Student: The target is a protein-serine/threonine phosphatase, with this sequence: MKGLFLTHCGQVRNHNEDAGGVFENKSKQPIAIIADGMGGHQAGDVASMLAVDNIKNRWEETEQVENTDEIEQWFQQTIKETNEQIFQKSQENKQLEGMGTTLVAVVIIGDSLTIAHIGDSRLYIARGSQVEQLTEDHSFVNELVKRGEITEGDAEVHPYKNYIIRALGTDAKVDTDVKTLTWQAGDRLLLCSDGLSDKLSQTELAQHITADNEMDEIGRQLVDLANQRGGEDNISLILITHDGSGSEAGEPA

The starting design is a 64-residue minibinder: SEGKKELEQMKKEVEETDPILAKLIQKAIDRGADEKDYREYVRLFKAFMKRNQNALRKIFKKQQ

Structure prediction before any mutation:
């Protein structure tokens, strides 16, 4: 497994309130995290950094984990505690009132992916020439689409298209989407904040991610294109390639 | 129904300040089939209004 984290402030914002990275536990098992912070007067970067730092530190304390149910439970407990820390800090300091963050994270154990997410930051998987979004946005317009009140086409141009209904740290409790699925050699993952996905369609993402290019080239092209298209928001991404190092789970050496 | 009455009250509270949201609430009133459906819409619009102090700040900060 190889991972690349890129982040850019964008062309408009004065500060980068995205946070993220790829980290390893004591047994070199990776976690990838992106958090897109929100809140006035730079409170968003406090929220996103707290989220990433706490989850990173908790992951780094673990040793070899093999049971995916254990990882799902770990995510639920760690994110609950992280939410409590961010929320309590926002209640103790008026400048941080209302701060919160999105979260998209994945733990990779061999051919297993365990995903946790809150908000509208996304995880995609690329296989062959196709890309699929593995997360479902916690956005107001997505809920209206699911209930049949508006169409997907209506949602894309809706005045409230950028409004989320779930965030980490904004309330005493939070619901986290957690699931486990598999990936295979040749697959690529893209984690991103909405600064990227607002600027590139899924078709365009597929064209770049599935190209026969190095990950750092792909990452720079994606960031550059988002910036060329206005760069109104912070832009963050993680690219991960399944290099076949986990093939012992599926094939003898 | 109690859920429907709550949606009607929510629409009244926002219709002068947020006519887009008022229209969405009215559409939910019109589409609702039973009390459970209305209660789910109430939950959705409450979550939207509660979170959107933060989302409005996010949107405005994108413009700066």

Where do they meet?

Tutor: The structures and binding effects here are all computed, not measured. The binder's second and third helices cover a target helix bearing Phe140, Glu143, Leu144 and Arg147, and loops holding Glu149, Tyr160, Tyr163 and Ile165. The site also extends toward the target's Gly39, Glu97 and Asp171.

Student: The first trial mutates the binder's phenylalanine 48 to tryptophan. What happens?

Tutor: Phe48, on the third helix, sits among the target's Phe140, Tyr160 and Tyr163. With tryptophan, computed binding goes down sharply. The model cannot place the binder reliably; the double ring may be too big for this aromatic cluster.

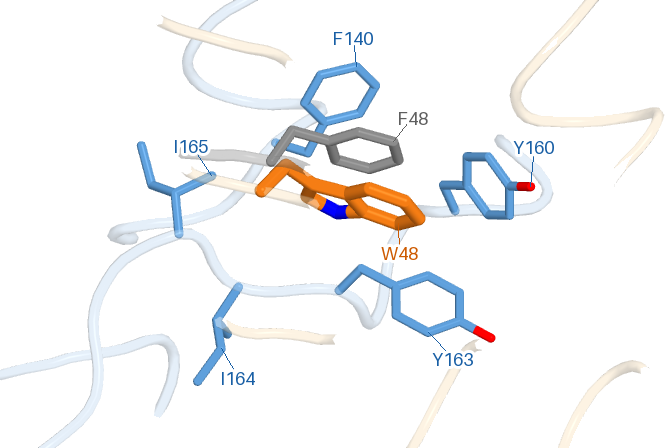
Phenylalanine 48 to tryptophan near Phe140, Tyr160 and Tyr163, with the old side chain gray, the new one orange and target residues blue. The close-ups each come from a single predicted structure, whose polar contacts are dashed; only those that persist from model to model count as bonds in the text.

Student: What about alanine 28 to lysine, on the second helix?

Tutor: Ala28 only grazes the target's Glu149. The variant is less likely to bind, by the model, and has no dependable pose. Lysine could in principle pair with glutamate, but perhaps there is no room for it.

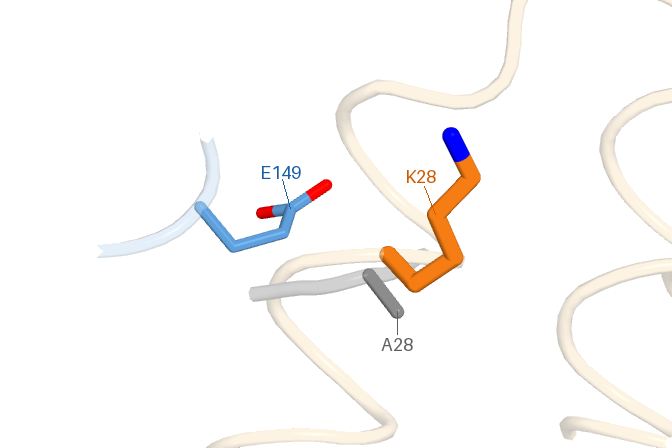
Alanine 28 to lysine, with the target's Glu149.

Student: And aspartate 18 to alanine?

Tutor: Asp18, in a binder loop, hydrogen-bonds to the target's Tyr160. Computed binding stays about level, and the starting design remains the running best. The binder shifts, Ala18 just brushes Tyr160, and the binder's Leu21 now meets that ring. The hydrogen bond seems dispensable.

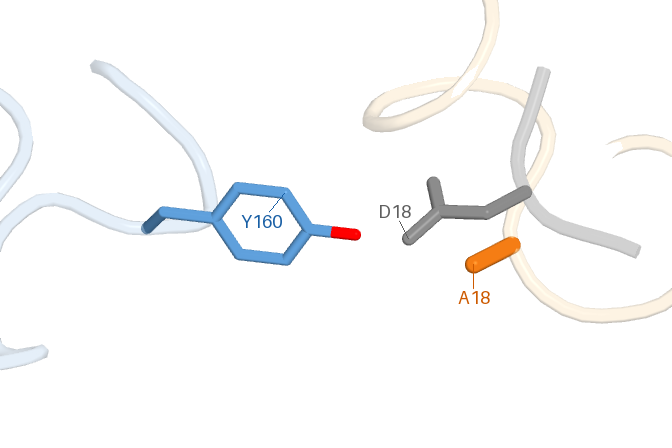
Aspartate 18 to alanine, with the target's Tyr160.

Student: Suppose we mutate aspartate 18 to lysine instead.

Tutor: That reverses the charge beside the target's Tyr160. Computed binding goes down, and the pose becomes uncertain. Since alanine is tolerated, the likely trouble is lysine's length or positive charge, more than the missing bond.

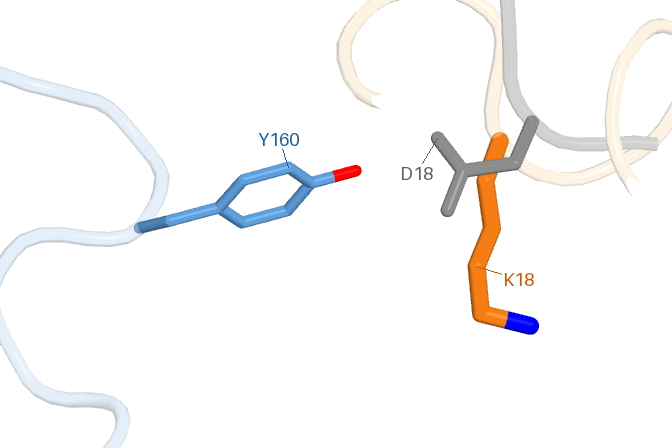
Aspartate 18 to lysine, with the target's Tyr160.

Student: How does glutamate 40 to glutamine fare?

Tutor: Glu40, on the binder's third helix, forms a salt bridge with the target's Arg147. By the model, the mutant is less likely to bind, and no clear pose emerges. Glutamine has nearly the same shape but is neutral, which suggests the charge matters.

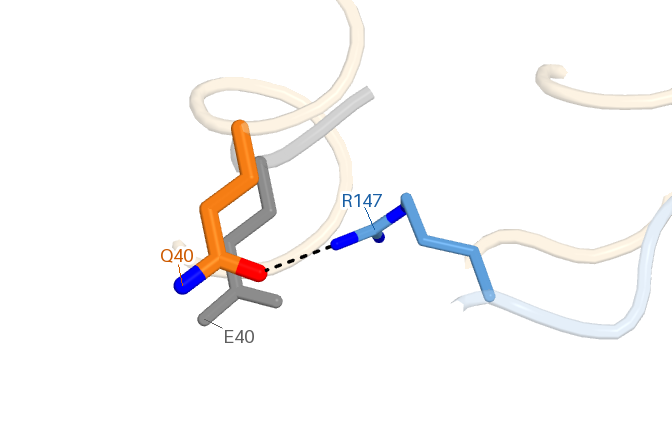
Glutamate 40 to glutamine, with the target's Arg147.

Student: What does phenylalanine 60 to tryptophan do?

Tutor: Phe60, near the end of the third helix, has no lasting contact with the target. Computed binding goes up greatly, making this the running best. Trp60 has no lasting contact either, but the pose shifts: the binder's Asn52 hydrogen-bonds to the target's Ile164 backbone, and its Leu56 rests against Tyr160. The effect looks indirect, perhaps through how the helix sits.

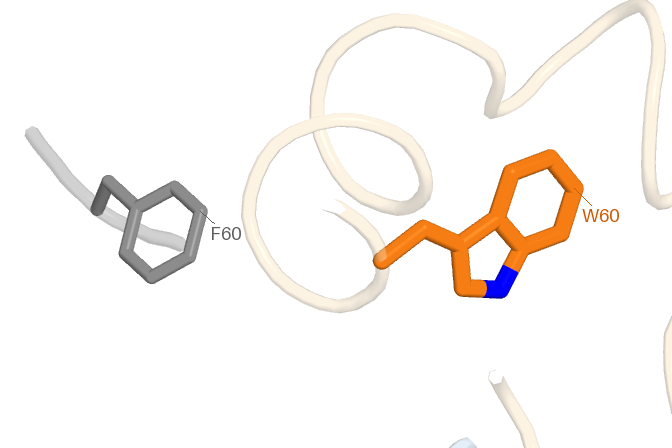
Phenylalanine 60 to tryptophan, with the old binder laid onto the new pose and no target residue near enough to draw.

Student: With Trp60 in place, what about leucine 56 to valine?

Tutor: Leu56 now lies against the target's Tyr160 and Tyr163. The model makes the variant far less likely to bind. Val56 loses steady contact, the binder moves, and Asn52's backbone bond disappears. Valine is probably too short to reach the rings, and it also suits helices less well.

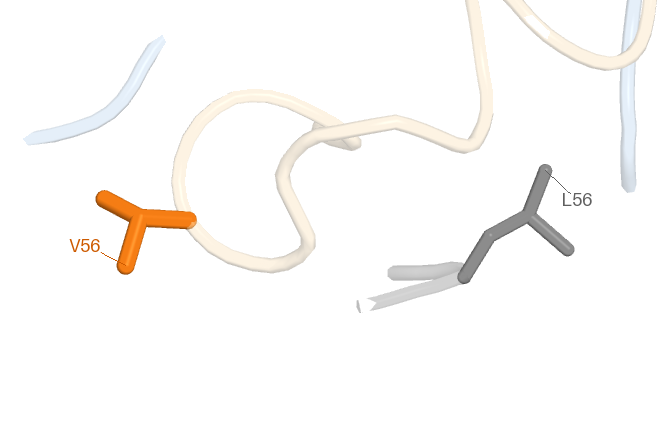
Leucine 56 to valine, with the old binder laid onto the new pose and no target residue near enough to draw.

Student: And isoleucine 20 to tyrosine?

Tutor: Ile20, on the second helix, touches the target's Pro159 and Tyr160. Computed binding goes down a long way. Tyr20 keeps those contacts and adds a hydrogen bond to His158, but the binder's Lys27 and Arg31 lose packing against Glu149 and Gly148. The bulkier ring may unseat the rest of the helix.

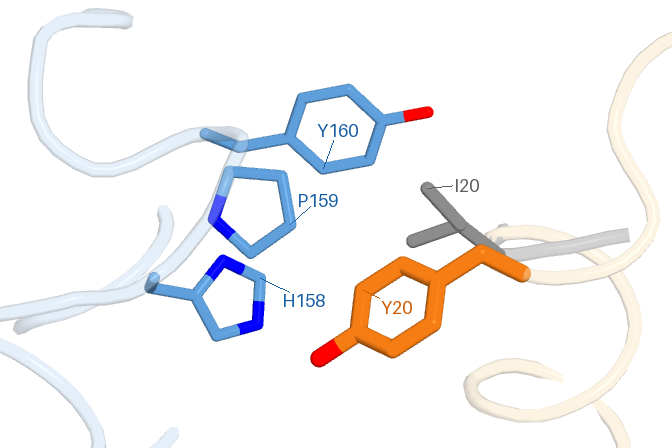
Isoleucine 20 to tyrosine, with the target's His158, Pro159 and Tyr160.

Student: What comes of alanine 55 to arginine?

Tutor: Ala55, on the third helix, rests against the target's Tyr163. The mutant is more likely to bind, by the model, and becomes the running best, carrying Trp60 and Arg55. Arginine keeps the ring contact and hydrogen-bonds to the backbone of the target's Asn162. Its long stem can plausibly lie along the tyrosine while its tip finds a polar partner.

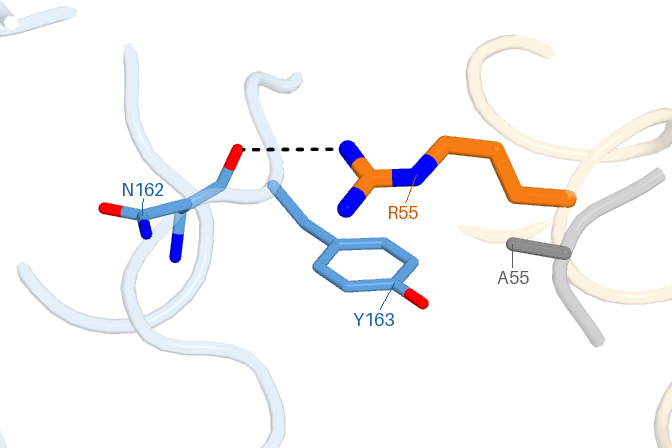
Alanine 55 to arginine, with the target's Asn162 and Tyr163.

Student: How about tyrosine 41 to threonine?

Tutor: The binder's Tyr41 leans against the target's Arg147. With threonine, computed binding goes down. Thr41 hydrogen-bonds to that arginine, while the binder's Arg31 loses its bond to the Arg147 backbone. A small polar group seems a poor substitute for a broad ring beside arginine.

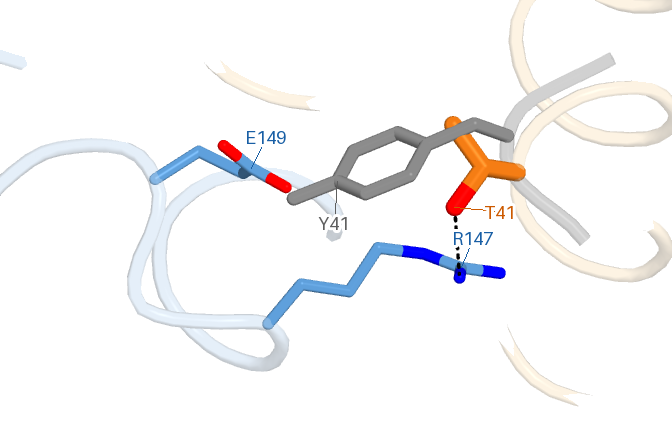
Tyrosine 41 to threonine, with the target's Arg147 and Glu149.

Student: What if we mutate asparagine 54 to phenylalanine?

Tutor: Asn54, on the third helix, lightly touches the target's Glu97 and Gly98. The model rates the variant less likely to bind. Phe54 settles against the target's Gly39 and Gly40, while the binder's Lys27 and Arg31 lose contacts farther away. Exposed loop backbone may suit a polar side chain better than a greasy ring.

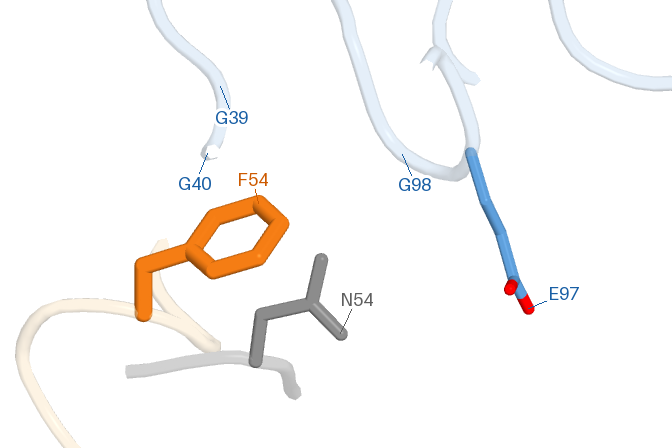
Asparagine 54 to phenylalanine, with the target's Gly39, Gly40, Glu97 and Gly98.

Student: And tyrosine 41 to lysine?

Tutor: This again replaces the ring beside the target's Arg147. Computed binding goes down steeply, with no trustworthy pose. Both replacements give up the aromatic surface, and lysine may add repulsion from the arginine.

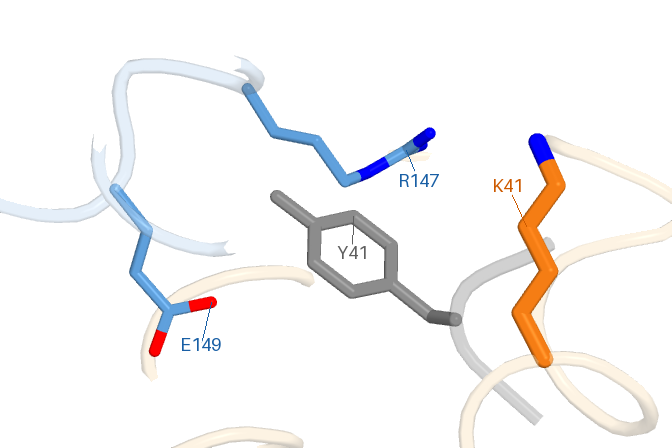
Tyrosine 41 to lysine, laid onto the earlier design's pose, with the target's Arg147 and Glu149.

Student: What happens with leucine 24 to phenylalanine?

Tutor: Leu24, on the second helix, nestles against the target's Phe140 and Leu144. By the model, this variant is much less likely to bind. Phe24 contacts His158 and Tyr160 instead, and the binder's Lys27 lets go of Glu149. The rigid ring apparently cannot fit where leucine does.

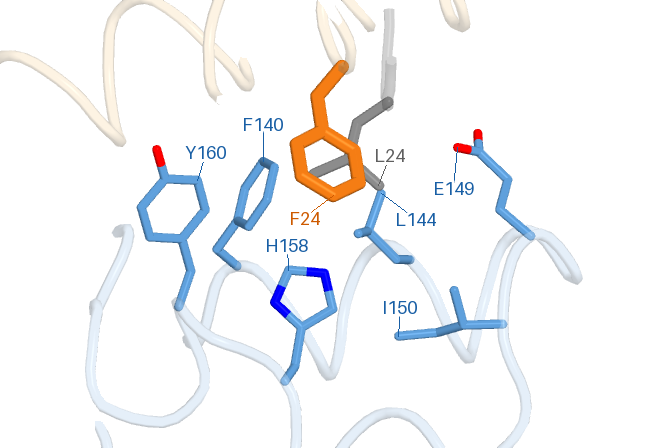
Leucine 24 to phenylalanine, with the target's Phe140, Leu144, His158 and Tyr160.

Student: What about arginine 51 to glycine?

Tutor: The binder's Arg51 lies along the target's Ile164, Ile165 and Arg166, hydrogen-bonds to Thr170 and forms a salt bridge with Asp171. Computed binding goes down heavily. Gly51 holds none of these, the pose shifts, and the binder's Asn52 and Leu56 lose their hold on Ile164 and Tyr160. Glycine leaves a gap and may also loosen the helix.

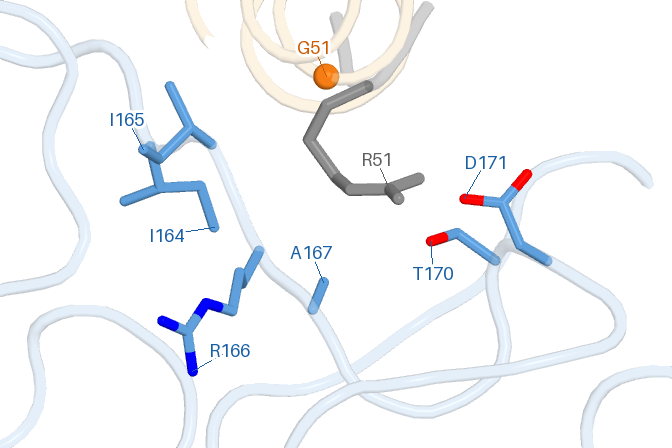
Arginine 51 to glycine, with the target's Ile164, Ile165, Arg166, Thr170 and Asp171.

Student: And alanine 28 to isoleucine?

Tutor: Here a branched hydrophobic group replaces the methyl that skims the target's Glu149. The result is far less likely to bind, by the model, which finds no convincing placement. As with lysine, crowding is a plausible cause.

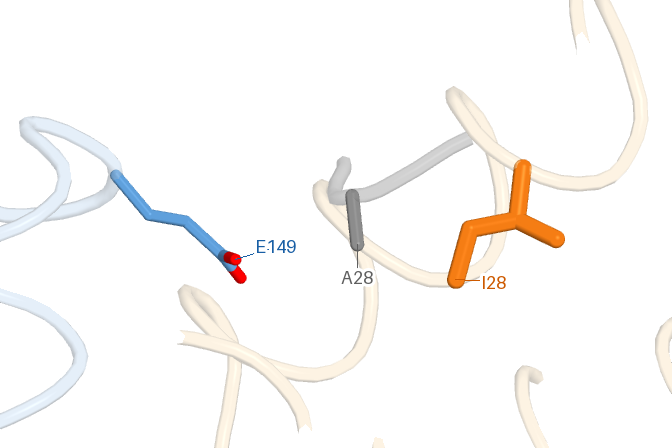
Alanine 28 to isoleucine, laid onto the earlier design's pose, with the target's Glu149.

Student: How does arginine 51 to valine fare?

Tutor: It replaces the same arginine that spans the target's Ile164 to Arg166 and reaches Thr170 and Asp171. Computed binding goes up, and Val51 joins Trp60 and Arg55 in the running best. Valine keeps the packing along Ile164 to Arg166 without either polar link, and the binder's Asn54 gains a hydrogen bond to the Gly39 backbone. Taken with glycine, this suggests that filling the space matters more than the charge.

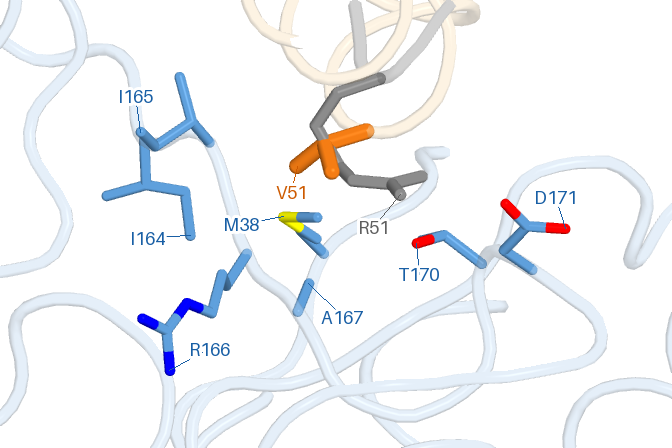
Arginine 51 to valine, with the target's Ile164, Ile165, Arg166, Thr170 and Asp171.

Student: What does alanine 28 to asparagine do?

Tutor: Ala28 still has only a glancing contact with the target's Glu149. Computed binding goes down. Asn28 hydrogen-bonds to Glu149, but the binder's Ile20, Leu24 and Lys27 lose packing against Tyr160, Leu144 and Glu149, respectively. Charged, hydrophobic and polar replacements all fare worse, so size is the likely constraint.

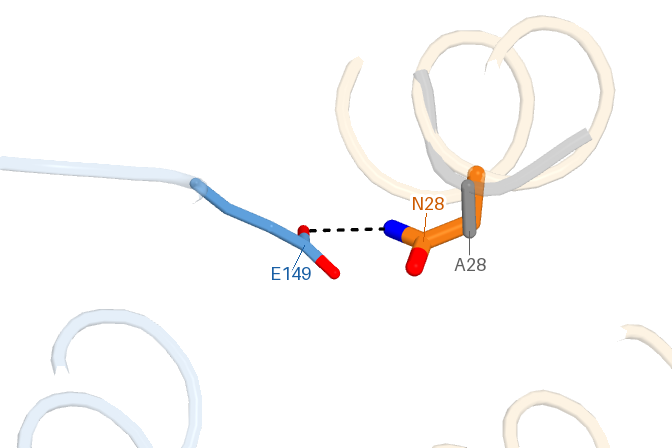
Alanine 28 to asparagine, with the target's Glu149.

Student: And phenylalanine 48 to tyrosine?

Tutor: That adds just a hydroxyl to the ring amid the target's Phe140, Tyr160 and Tyr163. The model makes it far less likely to bind. Tyr48 keeps those neighbours, but the binder's Leu24 leaves Leu144 and its Lys27 leaves Glu149. Together with tryptophan, this suggests a snug cluster with little room for extra bulk or polarity.

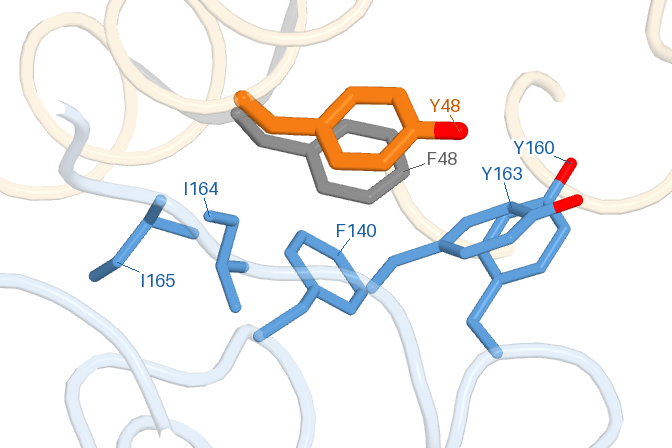
Phenylalanine 48 to tyrosine, with the target's Phe140, Tyr160 and Tyr163.

Student: Which design is best overall?

Tutor: The one combining phenylalanine 60 to tryptophan, alanine 55 to arginine and arginine 51 to valine. Its computed binding is far above the start's, and its predicted interface is confident, although Arg55 now shows only its Tyr163 contact. Its sequence is: SEGKKELEQMKKEVEETDPILAKLIQKAIDRGADEKDYREYVRLFKAFMKVNQNRLRKIWKKQQ

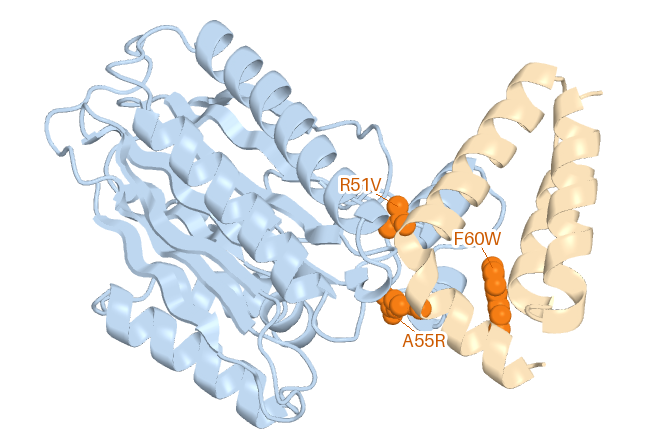
The final complex, with the target pale blue, the binder pale orange and side chains that differ from the start as orange spheres.

Student: So what does this target want from a binder?

Tutor: The predictions favor a closely fitted hydrophobic core: the binder's Phe48 among the target's Phe140, Tyr160 and Tyr163, Leu24 against Phe140 and Leu144, Ile20 by Pro159, and Leu56 reaching Tyr160. They favor compact valine at binder position 51 along the target's Ile164 to Arg166, arginine at 55 beside Tyr163, and tryptophan at 60, apparently acting indirectly. Beside the target's Arg147, they prefer a negative charge at binder position 40 and an aromatic ring at 41. Position 28 does best small, and 54 with polar asparagine.

On the binder, they argue against larger rings at 20, 24 and 48, a shorter side chain at 56, glycine at 51, and lysine at 18 or 41. A new hydrogen bond alone is no guide, since those gained at 20, 28 and 41 all come with lost packing and lower computed binding.